The target was an XRE family transcriptional regulator from Streptococcus.

Target sequence: MTQSHLKELRRAQKLTQEELASRTGISVRTIARYEKDASMLRRAKYDTLKEIAEQLSVTVNDIFT

Starting antibody Fv, with heavy (H:) and light (L:) chains each numbered sequentially: VH: QVQLVQSGAEVKKPGASVKVSCKASGYTFTDYVMNWVRQAPGQGLEWMGEIDPLNGSTYYDEKFQGRVTMTRDTSISTAYMELSRLRSDDTAVYYCARDGGPRDDSLAYWGQGTTVTVSS VL: DIQMTQSPSFLSASVGDRVTITCRASQSISSFLAWYQQKPEKAPKRLIYKASTLDSGVPSRFSGSGSGTEFTLTISSLQPEDFATYYCQQYWSTYVTFGQGTKLEIK

Modelled complex:
Amino acid sequence: MTQSHLKELRRAQKLTQEELASRTGISVRTIARYEKDASMLRRAKYDTLKEIAEQLSVTVNDIFT
Amino acid sequence: QVQLVQSGAEVKKPGASVKVSCKASGYTFTDYVMNWVRQAPGQGLEWMGEIDPLNGSTYYDEKFQGRVTMTRDTSISTAYMELSRLRSDDTAVYYCARDGGPRDDSLAYWGQGTTVTVSS
Amino acid sequence: DIQMTQSPSFLSASVGDRVTITCRASQSISSFLAWYQQKPEKAPKRLIYKASTLDSGVPSRFSGSGSGTEFTLTISSLQPEDFATYYCQQYWSTYVTFGQGTKLEIK
Repeated sequence: MTQSHLKELRRAQKLTQEELASRTGISVRTIARYEKDASMLRRAKYDTLKEIAEQLSVTVNDIFT
Repeated sequence: QVQLVQSGAEVKKPGASVKVSCKASGYTFTDYVMNWVRQAPGQGLEWMGEIDPLNGSTYYDEKFQGRVTMTRDTSISTAYMELSRLRSDDTAVYYCARDGGPRDDSLAYWGQGTTVTVSS
Repeated sequence: DIQMTQSPSFLSASVGDRVTITCRASQSISSFLAWYQQKPEKAPKRLIYKASTLDSGVPSRFSGSGSGTEFTLTISSLQPEDFATYYCQQYWSTYVTFGQGTKLEIK
């Protein structure tokens, strides 16, 4: 199981999970799961991943490197 | 086809522990988060926590921290909830409930429930 | 914790009536709300998720609406099999909470 960069990228933007949830329209519950479990994030729809990446000013690929 | 079959009713004394099982079938067990919800007689639904069976990661409601342990055995597609130091107000029906997947975190499928009675 | 408050707690109505149950969150949950139906001695059954998406196999007389803090479940024409207790549930937060329930009885 590969760890994701999501938590680090979010914290680099100085966003709480709740703030990222509000910006993306993704629940706090889902954000927390994605940060804890990279395999769940990899199964997310591309549109979801793209929205997260846009709010963090990164590419989708950056989330998984 | 998705089916969640729970272990049978339990009668326990205060201070004991109970471990309820939930055997899943009809889907890939590790792809969906398993939740546990209880309901005391005549009362509403109370979320206890969840486990991701892929890696065993858990979240517990604050009310149950320190008393609940959720585990799973992926070889037999079974989730477990153990509640320790039982009190009479832990008397309830305990449900396992699977989510709808990564895009649907609500509780799509429910087990039949396991009655746990705690009495002296 | 996000507190979920349903109203009414108890509702009596006749077959054919339009029934509305409301659910209010103590803070915004966006559209991350589900509705469940529970009949006596049975497990709950999901009716609606994401505030307004009807679950597979649920009759079209059920509908959900709302976002933010206020949500409604509507049964457009009550049927005898709709006698049950209804629960809302938020899944916005890491920690899930349910409303206290609405018991729907037929007059």

All structures and effects described here were predicted, and none was measured.

## Trial 1: H:D105N

When H:D105N was introduced, predicted binding stayed about the same as in the starting design, which remained the reference. In CDR-H3, the aspartate had formed a salt bridge with target R33 and hydrogen bonds with S27 and T30. Asparagine lost the bridge and the S27 bond but kept the T30 bond, a backbone hydrogen bond to R29 and packing against R29 and R33. The charge therefore appeared dispensable.

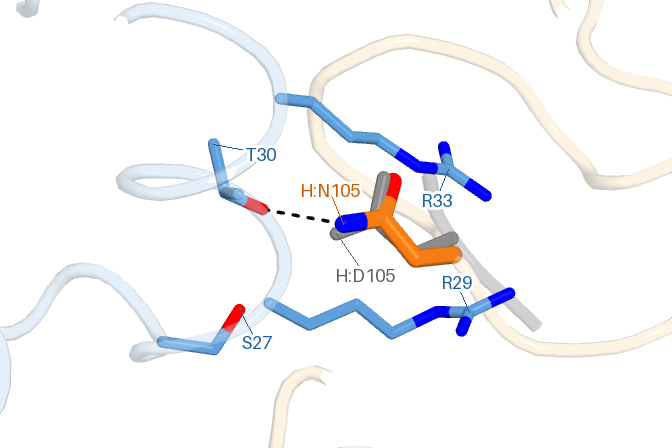
H:D105N, with the old side chain in gray, the new one in orange and target S27, R29, T30 and R33 in blue. Throughout, dashed lines are the polar contacts of just the one model drawn; a bond that most other predictions lack is treated as absent in the text.

## Trial 2: L:V96R

L:V96R yielded a binder predicted to grip the target less firmly than the reference. The CDR-L3 valine had rested against target R29. The variant could not be placed reliably, so its contacts were unknown, but a long, positive side chain would plausibly crowd and repel that arginine.

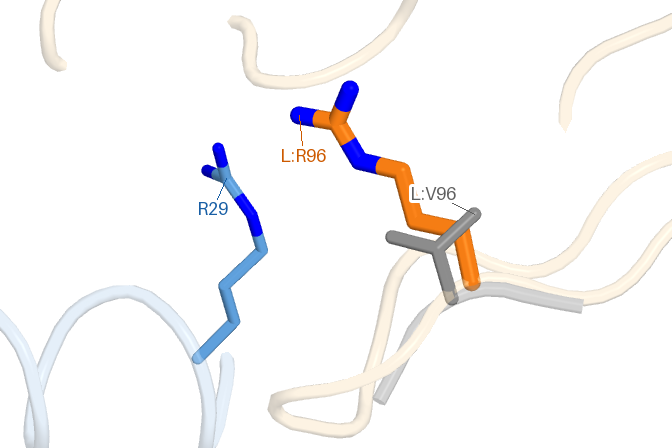
L:V96R beside target R29.

## Trial 3: H:D105Q

H:D105Q was likely neutral relative to the reference. Glutamine retained packing against target R29 and R33 and the T30 hydrogen bond, but gave up the salt bridge, the S27 bond and the backbone bond to R29. Elsewhere, H:Y59 gained contact with target A32, and L:T94 a backbone hydrogen bond to target R29, which may have offset those losses.

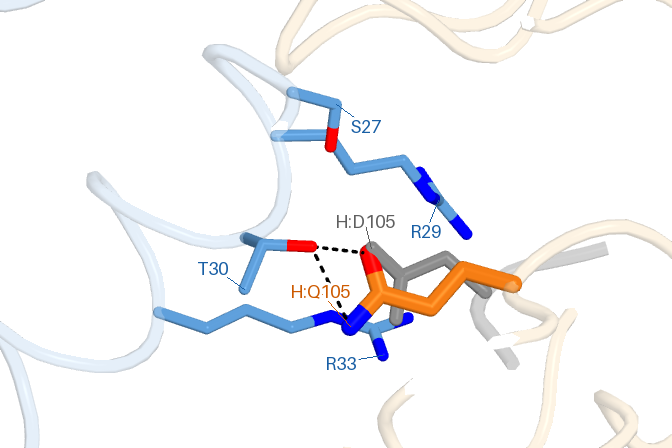
H:D105Q among target S27, R29, T30 and R33.

## Trial 4: L:T94Q

Compared with the reference, L:T94Q was predicted to preserve affinity. The CDR-L3 threonine had only grazed target V28, R29 and A32. The longer glutamine packed against A32, but contact with this small side chain apparently added little.

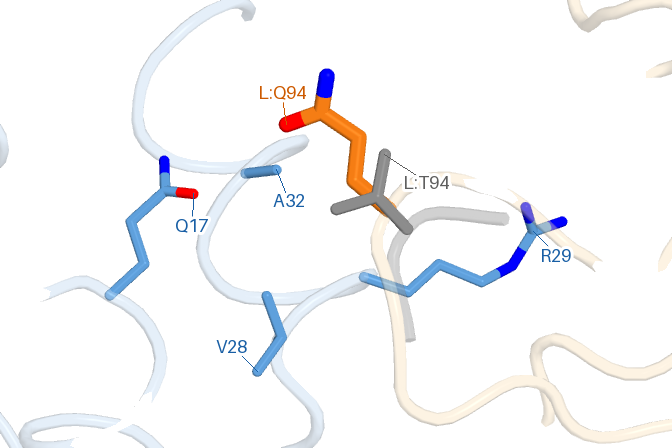
L:T94Q with target Q17, V28, R29 and A32.

## Trial 5: L:V96L

Relative to the reference, L:V96L was expected to bind equally well. Leucine lay against target R29 as valine had. The position thus seemed to accept a somewhat larger aliphatic group, consistent with charge or greater length having caused the earlier loss with arginine.

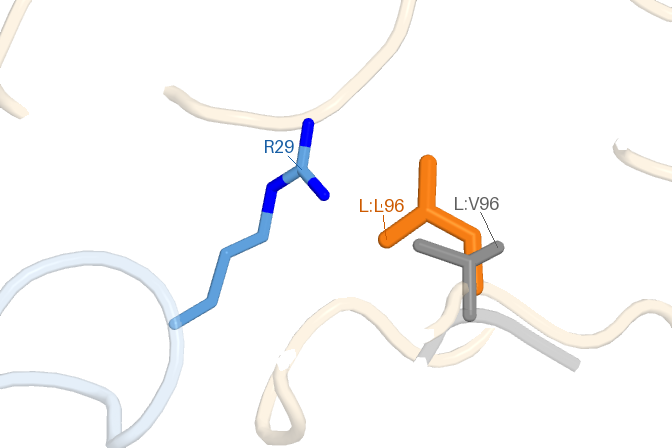
L:V96L beside target R29.

## Trial 6: H:D105T

When H:D105T was introduced, predicted binding improved greatly, and the variant became the reference. Threonine dropped the salt bridge with target R33 and the bonds to S27 and T30. It kept the packing against R29 and R33 and the backbone bond to R29, and made a further hydrogen bond to R29.

L:T94 also gained a backbone bond to target R29, although that had occurred with H:D105Q without net benefit. Since neither amide had helped, removal of the charge seemed an insufficient explanation. The short, branched threonine probably fitted the arginines better while placing its hydroxyl within reach of R29.

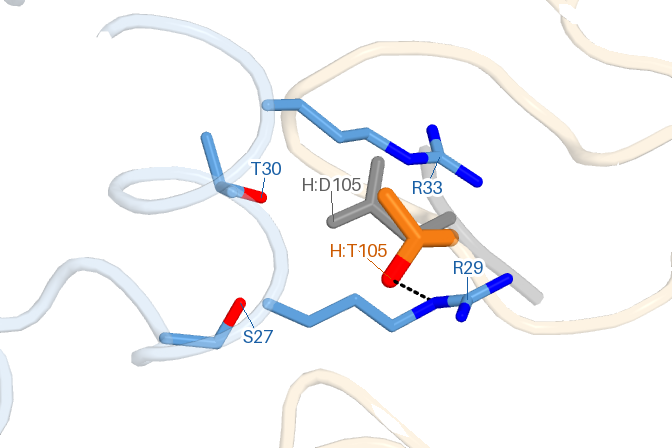
H:D105T among target S27, R29, T30 and R33.

## Trial 7: H:D31Y

H:D31Y yielded a binder modelled as holding the target just as firmly as the reference. Both aspartate and tyrosine made only marginal contact with target R43, suggesting that this CDR-H1 side chain was too peripheral for its charge or size to matter much.

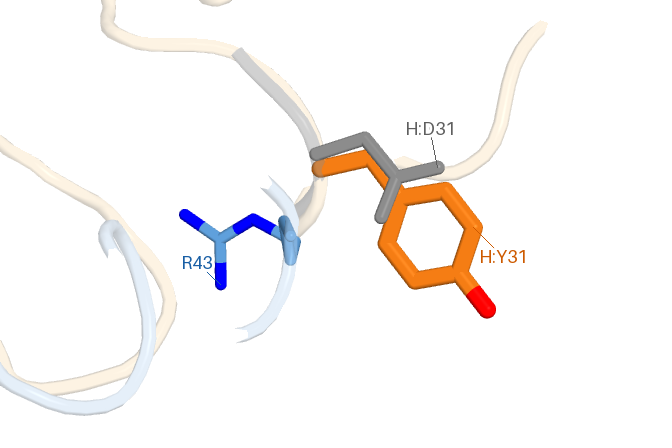
H:D31Y near target R43.

## Trial 8: L:F32Q

L:F32Q was likely a major setback relative to the reference. The CDR-L1 phenylalanine had covered target loop residues I26 and S27, whereas glutamine reached only S27. L:T94 also lost its backbone bond to target R29 and its packing against A32. The flat ring may have supported the seating of the light chain in a way that a flexible, polar side chain could not.

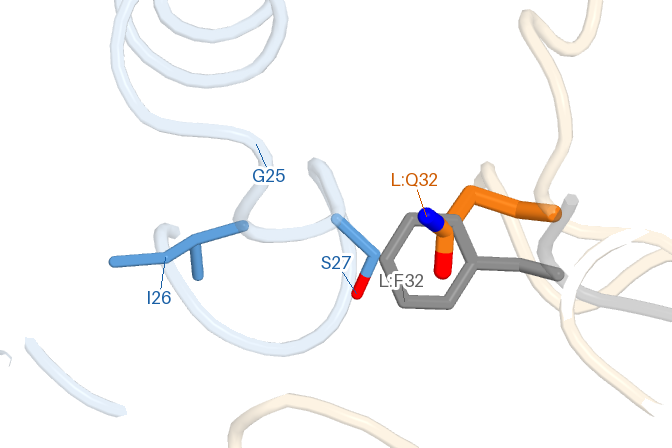
L:F32Q with target G25, I26 and S27.

## Trial 9: H:T30V

H:T30V was predicted to leave affinity at the level of the reference. Threonine and the similarly shaped valine each only brushed target R43, so the hydroxyl at this CDR-H1 position appeared to contribute little.

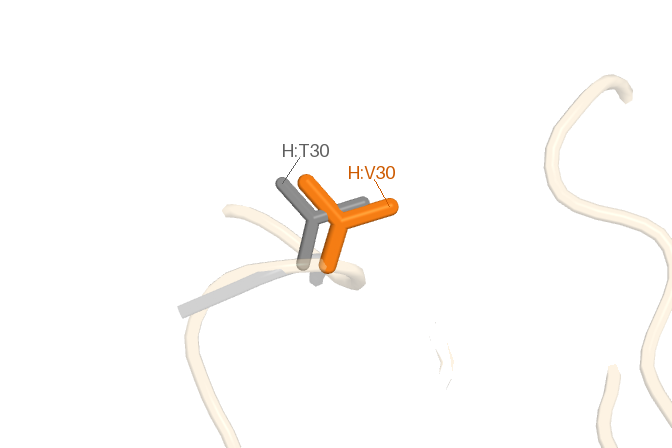
H:T30V, with no target residue close enough to be drawn.

## Trial 10: L:T94K

Relative to the reference, L:T94K was expected to bind better, and it was carried forward with H:D105T. Lysine kept the packing against target A32 but lacked the threonine's backbone bond to R29. In the heavy chain, H:S57 gained contact with target D37, while H:Y59 lost a hydrogen bond to the backbone of target A32. Lysine formed no salt bridge, and these mixed changes did not explain the gain.

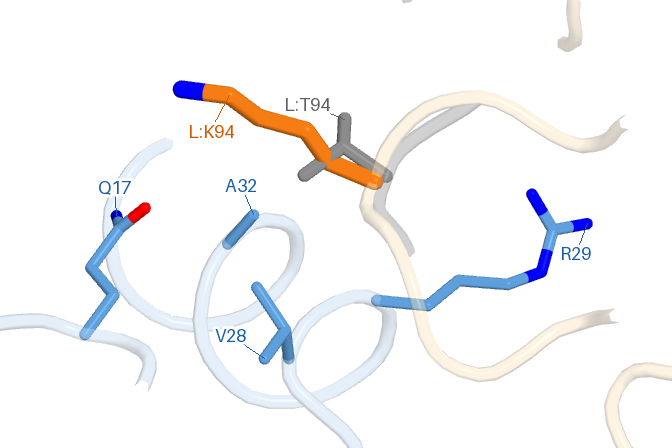
L:T94K with target Q17, V28, R29 and A32.

## Trial 11: H:L54D

With H:L54D in the binder, predicted binding stayed about the same, and the reference was retained. Like leucine, the CDR-H2 aspartate packed against target R43, and it added a salt bridge to R43 and a hydrogen bond to S39.

H:N55, however, lost its own bond to target S39. H:P102 gained a backbone bond to target T30, and H:R103 bonded to target T48 and moved away from the like charge of K45. The cost of removing water from the new polar contacts may have cancelled their benefit.

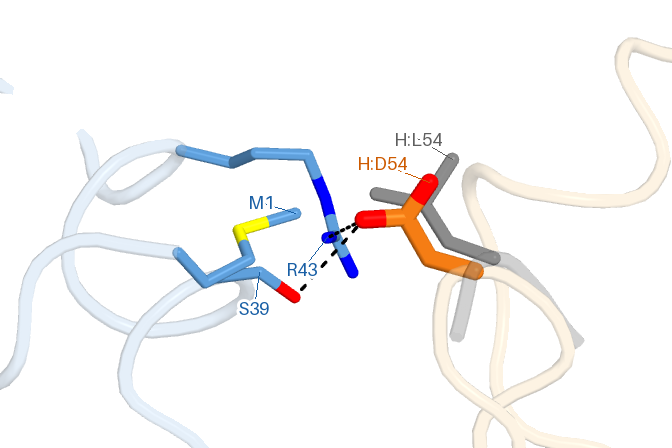
H:L54D with target M1, S39 and R43.

## Trial 12: L:W92H

L:W92H gave a binder with a weaker computed grip than the reference. The CDR-L3 tryptophan had spanned target A21, S27 and V28, with main-chain hydrogen bonds to V28 and R29. Histidine preserved all of these except the A21 contact, suggesting that its smaller, more polar ring covered the patch less well. H:T105 also lost its backbone bond to target R29. New contacts from H:P102 to target T30 and from L:F32 to target I26 evidently did not compensate.

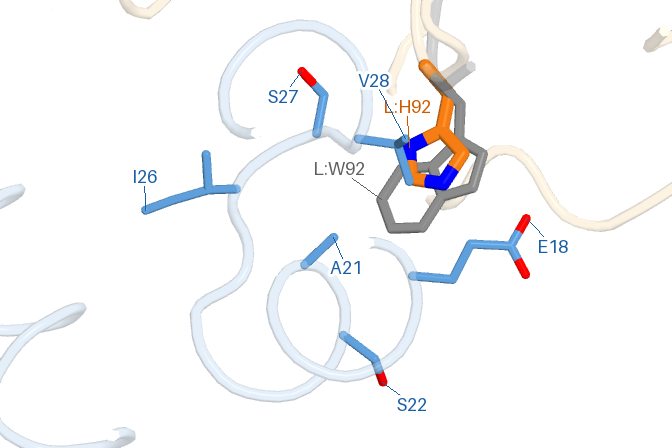
L:W92H with target E18, A21, S22, I26, S27 and V28.

## Trial 13: H:L54W

H:L54W was likely a step back from the reference. Tryptophan lay against target S39, whereas leucine had contacted R43. H:S57 lost contact with target D37, and H:T105 lost its backbone bond to target R29. The contacts of H:P102 and H:R103 changed as they had with the neutral H:L54D, so disturbance of the other contacts by the bulky ring was the more plausible cause.

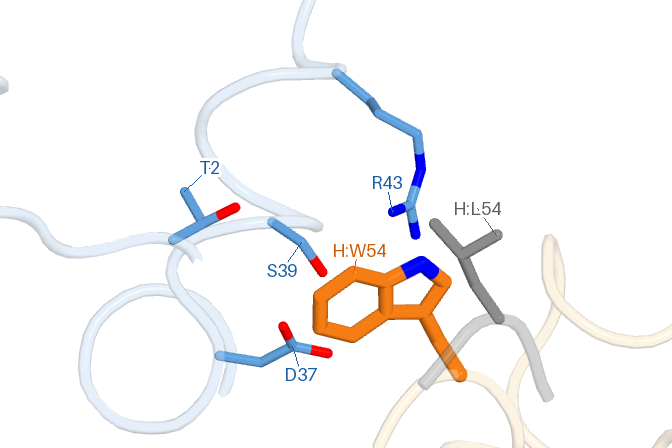
H:L54W with target T2, D37, S39 and R43.

## Trial 14: H:D52N

Compared with the reference, H:D52N was predicted to enhance affinity, and it was carried forward. The CDR-H2 aspartate had packed against target M40 and formed a salt bridge with R43, but sat close to the negatively charged D37. Asparagine instead hydrogen-bonded to D37 and S39. H:V33 gained packing against target M40, and H:L54 lost its packing against target R43. Replacing a repelling charge with a hydrogen-bond donor probably outweighed the lost bridge.

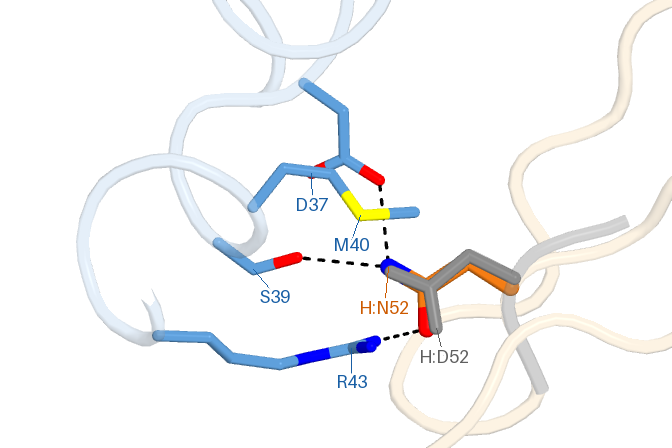
H:D52N among target D37, S39, M40 and R43.

## Trial 15: L:W92L

Relative to the reference, L:W92L was expected to bind far worse. No reliable arrangement of the complex emerged, leaving the leucine's contacts unknown. Together with the histidine result, this suggested that the target surface at A21, S27 and V28 favored a broad aromatic ring, and that hydrophobicity alone was insufficient.

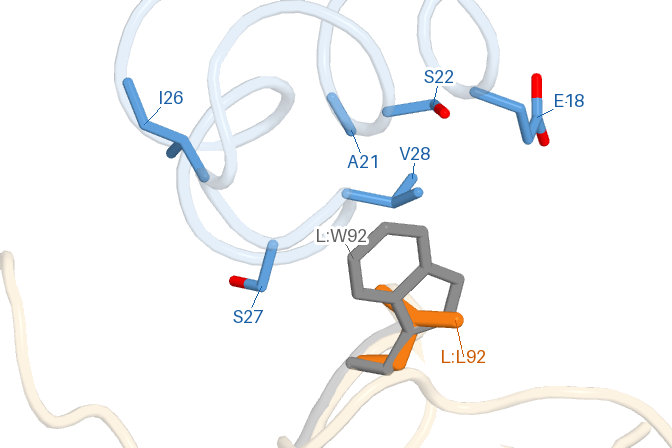
L:W92L with target E18, A21, S22, I26, S27 and V28.

## Trial 16: L:S93R

When L:S93R was introduced into the reference, predicted binding weakened. The CDR-L3 serine had made only glancing contact with target V28 and R29. Arginine packed against V28, and L:K94 gained a backbone bond to target R29, so the contacts did not account for the loss. Additional positive charge near R29 was one possible cause.

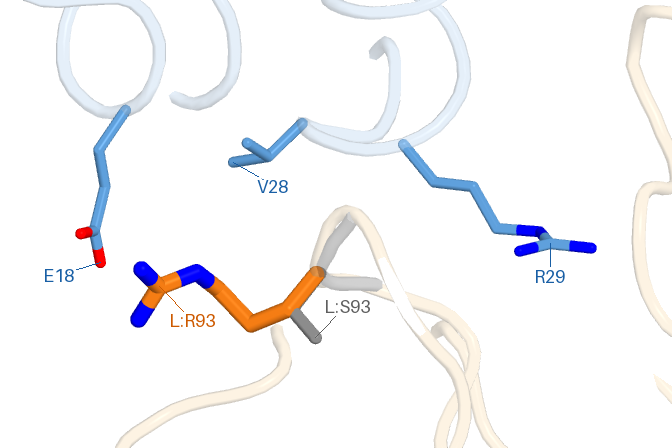
L:S93R with target E18, V28 and R29.

## Trial 17: H:N55S

H:N55S yielded a binder predicted to grip more firmly than the reference, and it was kept. Both asparagine and serine hydrogen-bonded to target D37 from CDR-H2, so the local contacts offered no clear explanation. The shorter serine may have made that bond with less strain. H:R103 also no longer lay unfavorably close to the positive charge of target K45, although similar relief had brought no net gain with either substitution of H:L54.

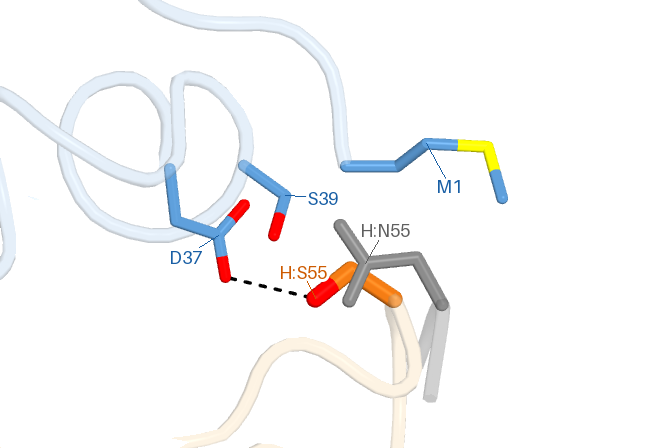
H:N55S with target M1, D37 and S39.

## Final design

The best design carried H:D52N/H:N55S/H:D105T/L:T94K and was predicted, with a confidently modelled interface, to bind far better than the starting design.

Final sequence: VH: QVQLVQSGAEVKKPGASVKVSCKASGYTFTDYVMNWVRQAPGQGLEWMGEINPLSGSTYYDEKFQGRVTMTRDTSISTAYMELSRLRSDDTAVYYCARDGGPRDTSLAYWGQGTTVTVSS VL: DIQMTQSPSFLSASVGDRVTITCRASQSISSFLAWYQQKPEKAPKRLIYKASTLDSGVPSRFSGSGSGTEFTLTISSLQPEDFATYYCQQYWSKYVTFGQGTKLEIK

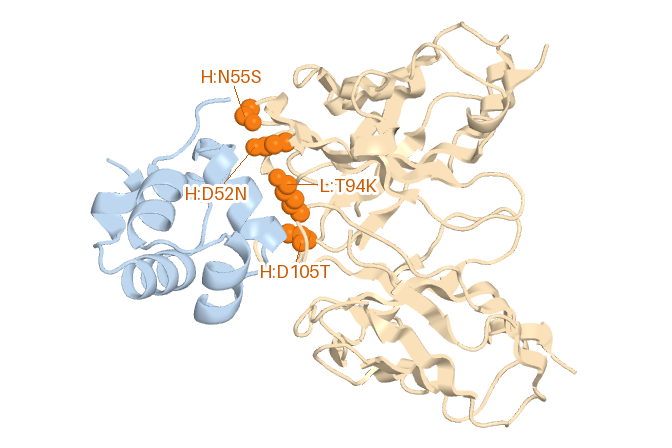
The final complex, with the target in pale blue, the binder in pale orange and the side chains that differ from the start as orange spheres.

## Preferences of the target

The modelled interface centered on target R29 and R33. H:E50 and H:D99 formed salt bridges with both, H:N35 hydrogen-bonded to R29, and H:V33 and H:Y59 packed against R33, although none of these binder positions was varied. Beside the same arginines, the predictions strongly favored threonine at H:105 over aspartate, while the amides offered no advantage. At L:96, valine and leucine served equally well.

Around target D37 and S39, the predictions favored compact, neutral hydrogen-bond donors, namely asparagine at H:52 and serine at H:55. Over target A21 and I26 to V28, they favored aromatic surfaces, with tryptophan at L:92 and phenylalanine at L:32. Lysine was preferred at L:94 for unclear reasons, and the substitutions tried at H:30 and H:31 made little difference.

The predictions argued against an acid at H:52 facing target D37, a bulky ring at H:54 and arginine at L:93 or L:96 near target R29. Above all, they favored keeping the aromatic rings at L:32 and L:92, whose removal caused the largest computed losses.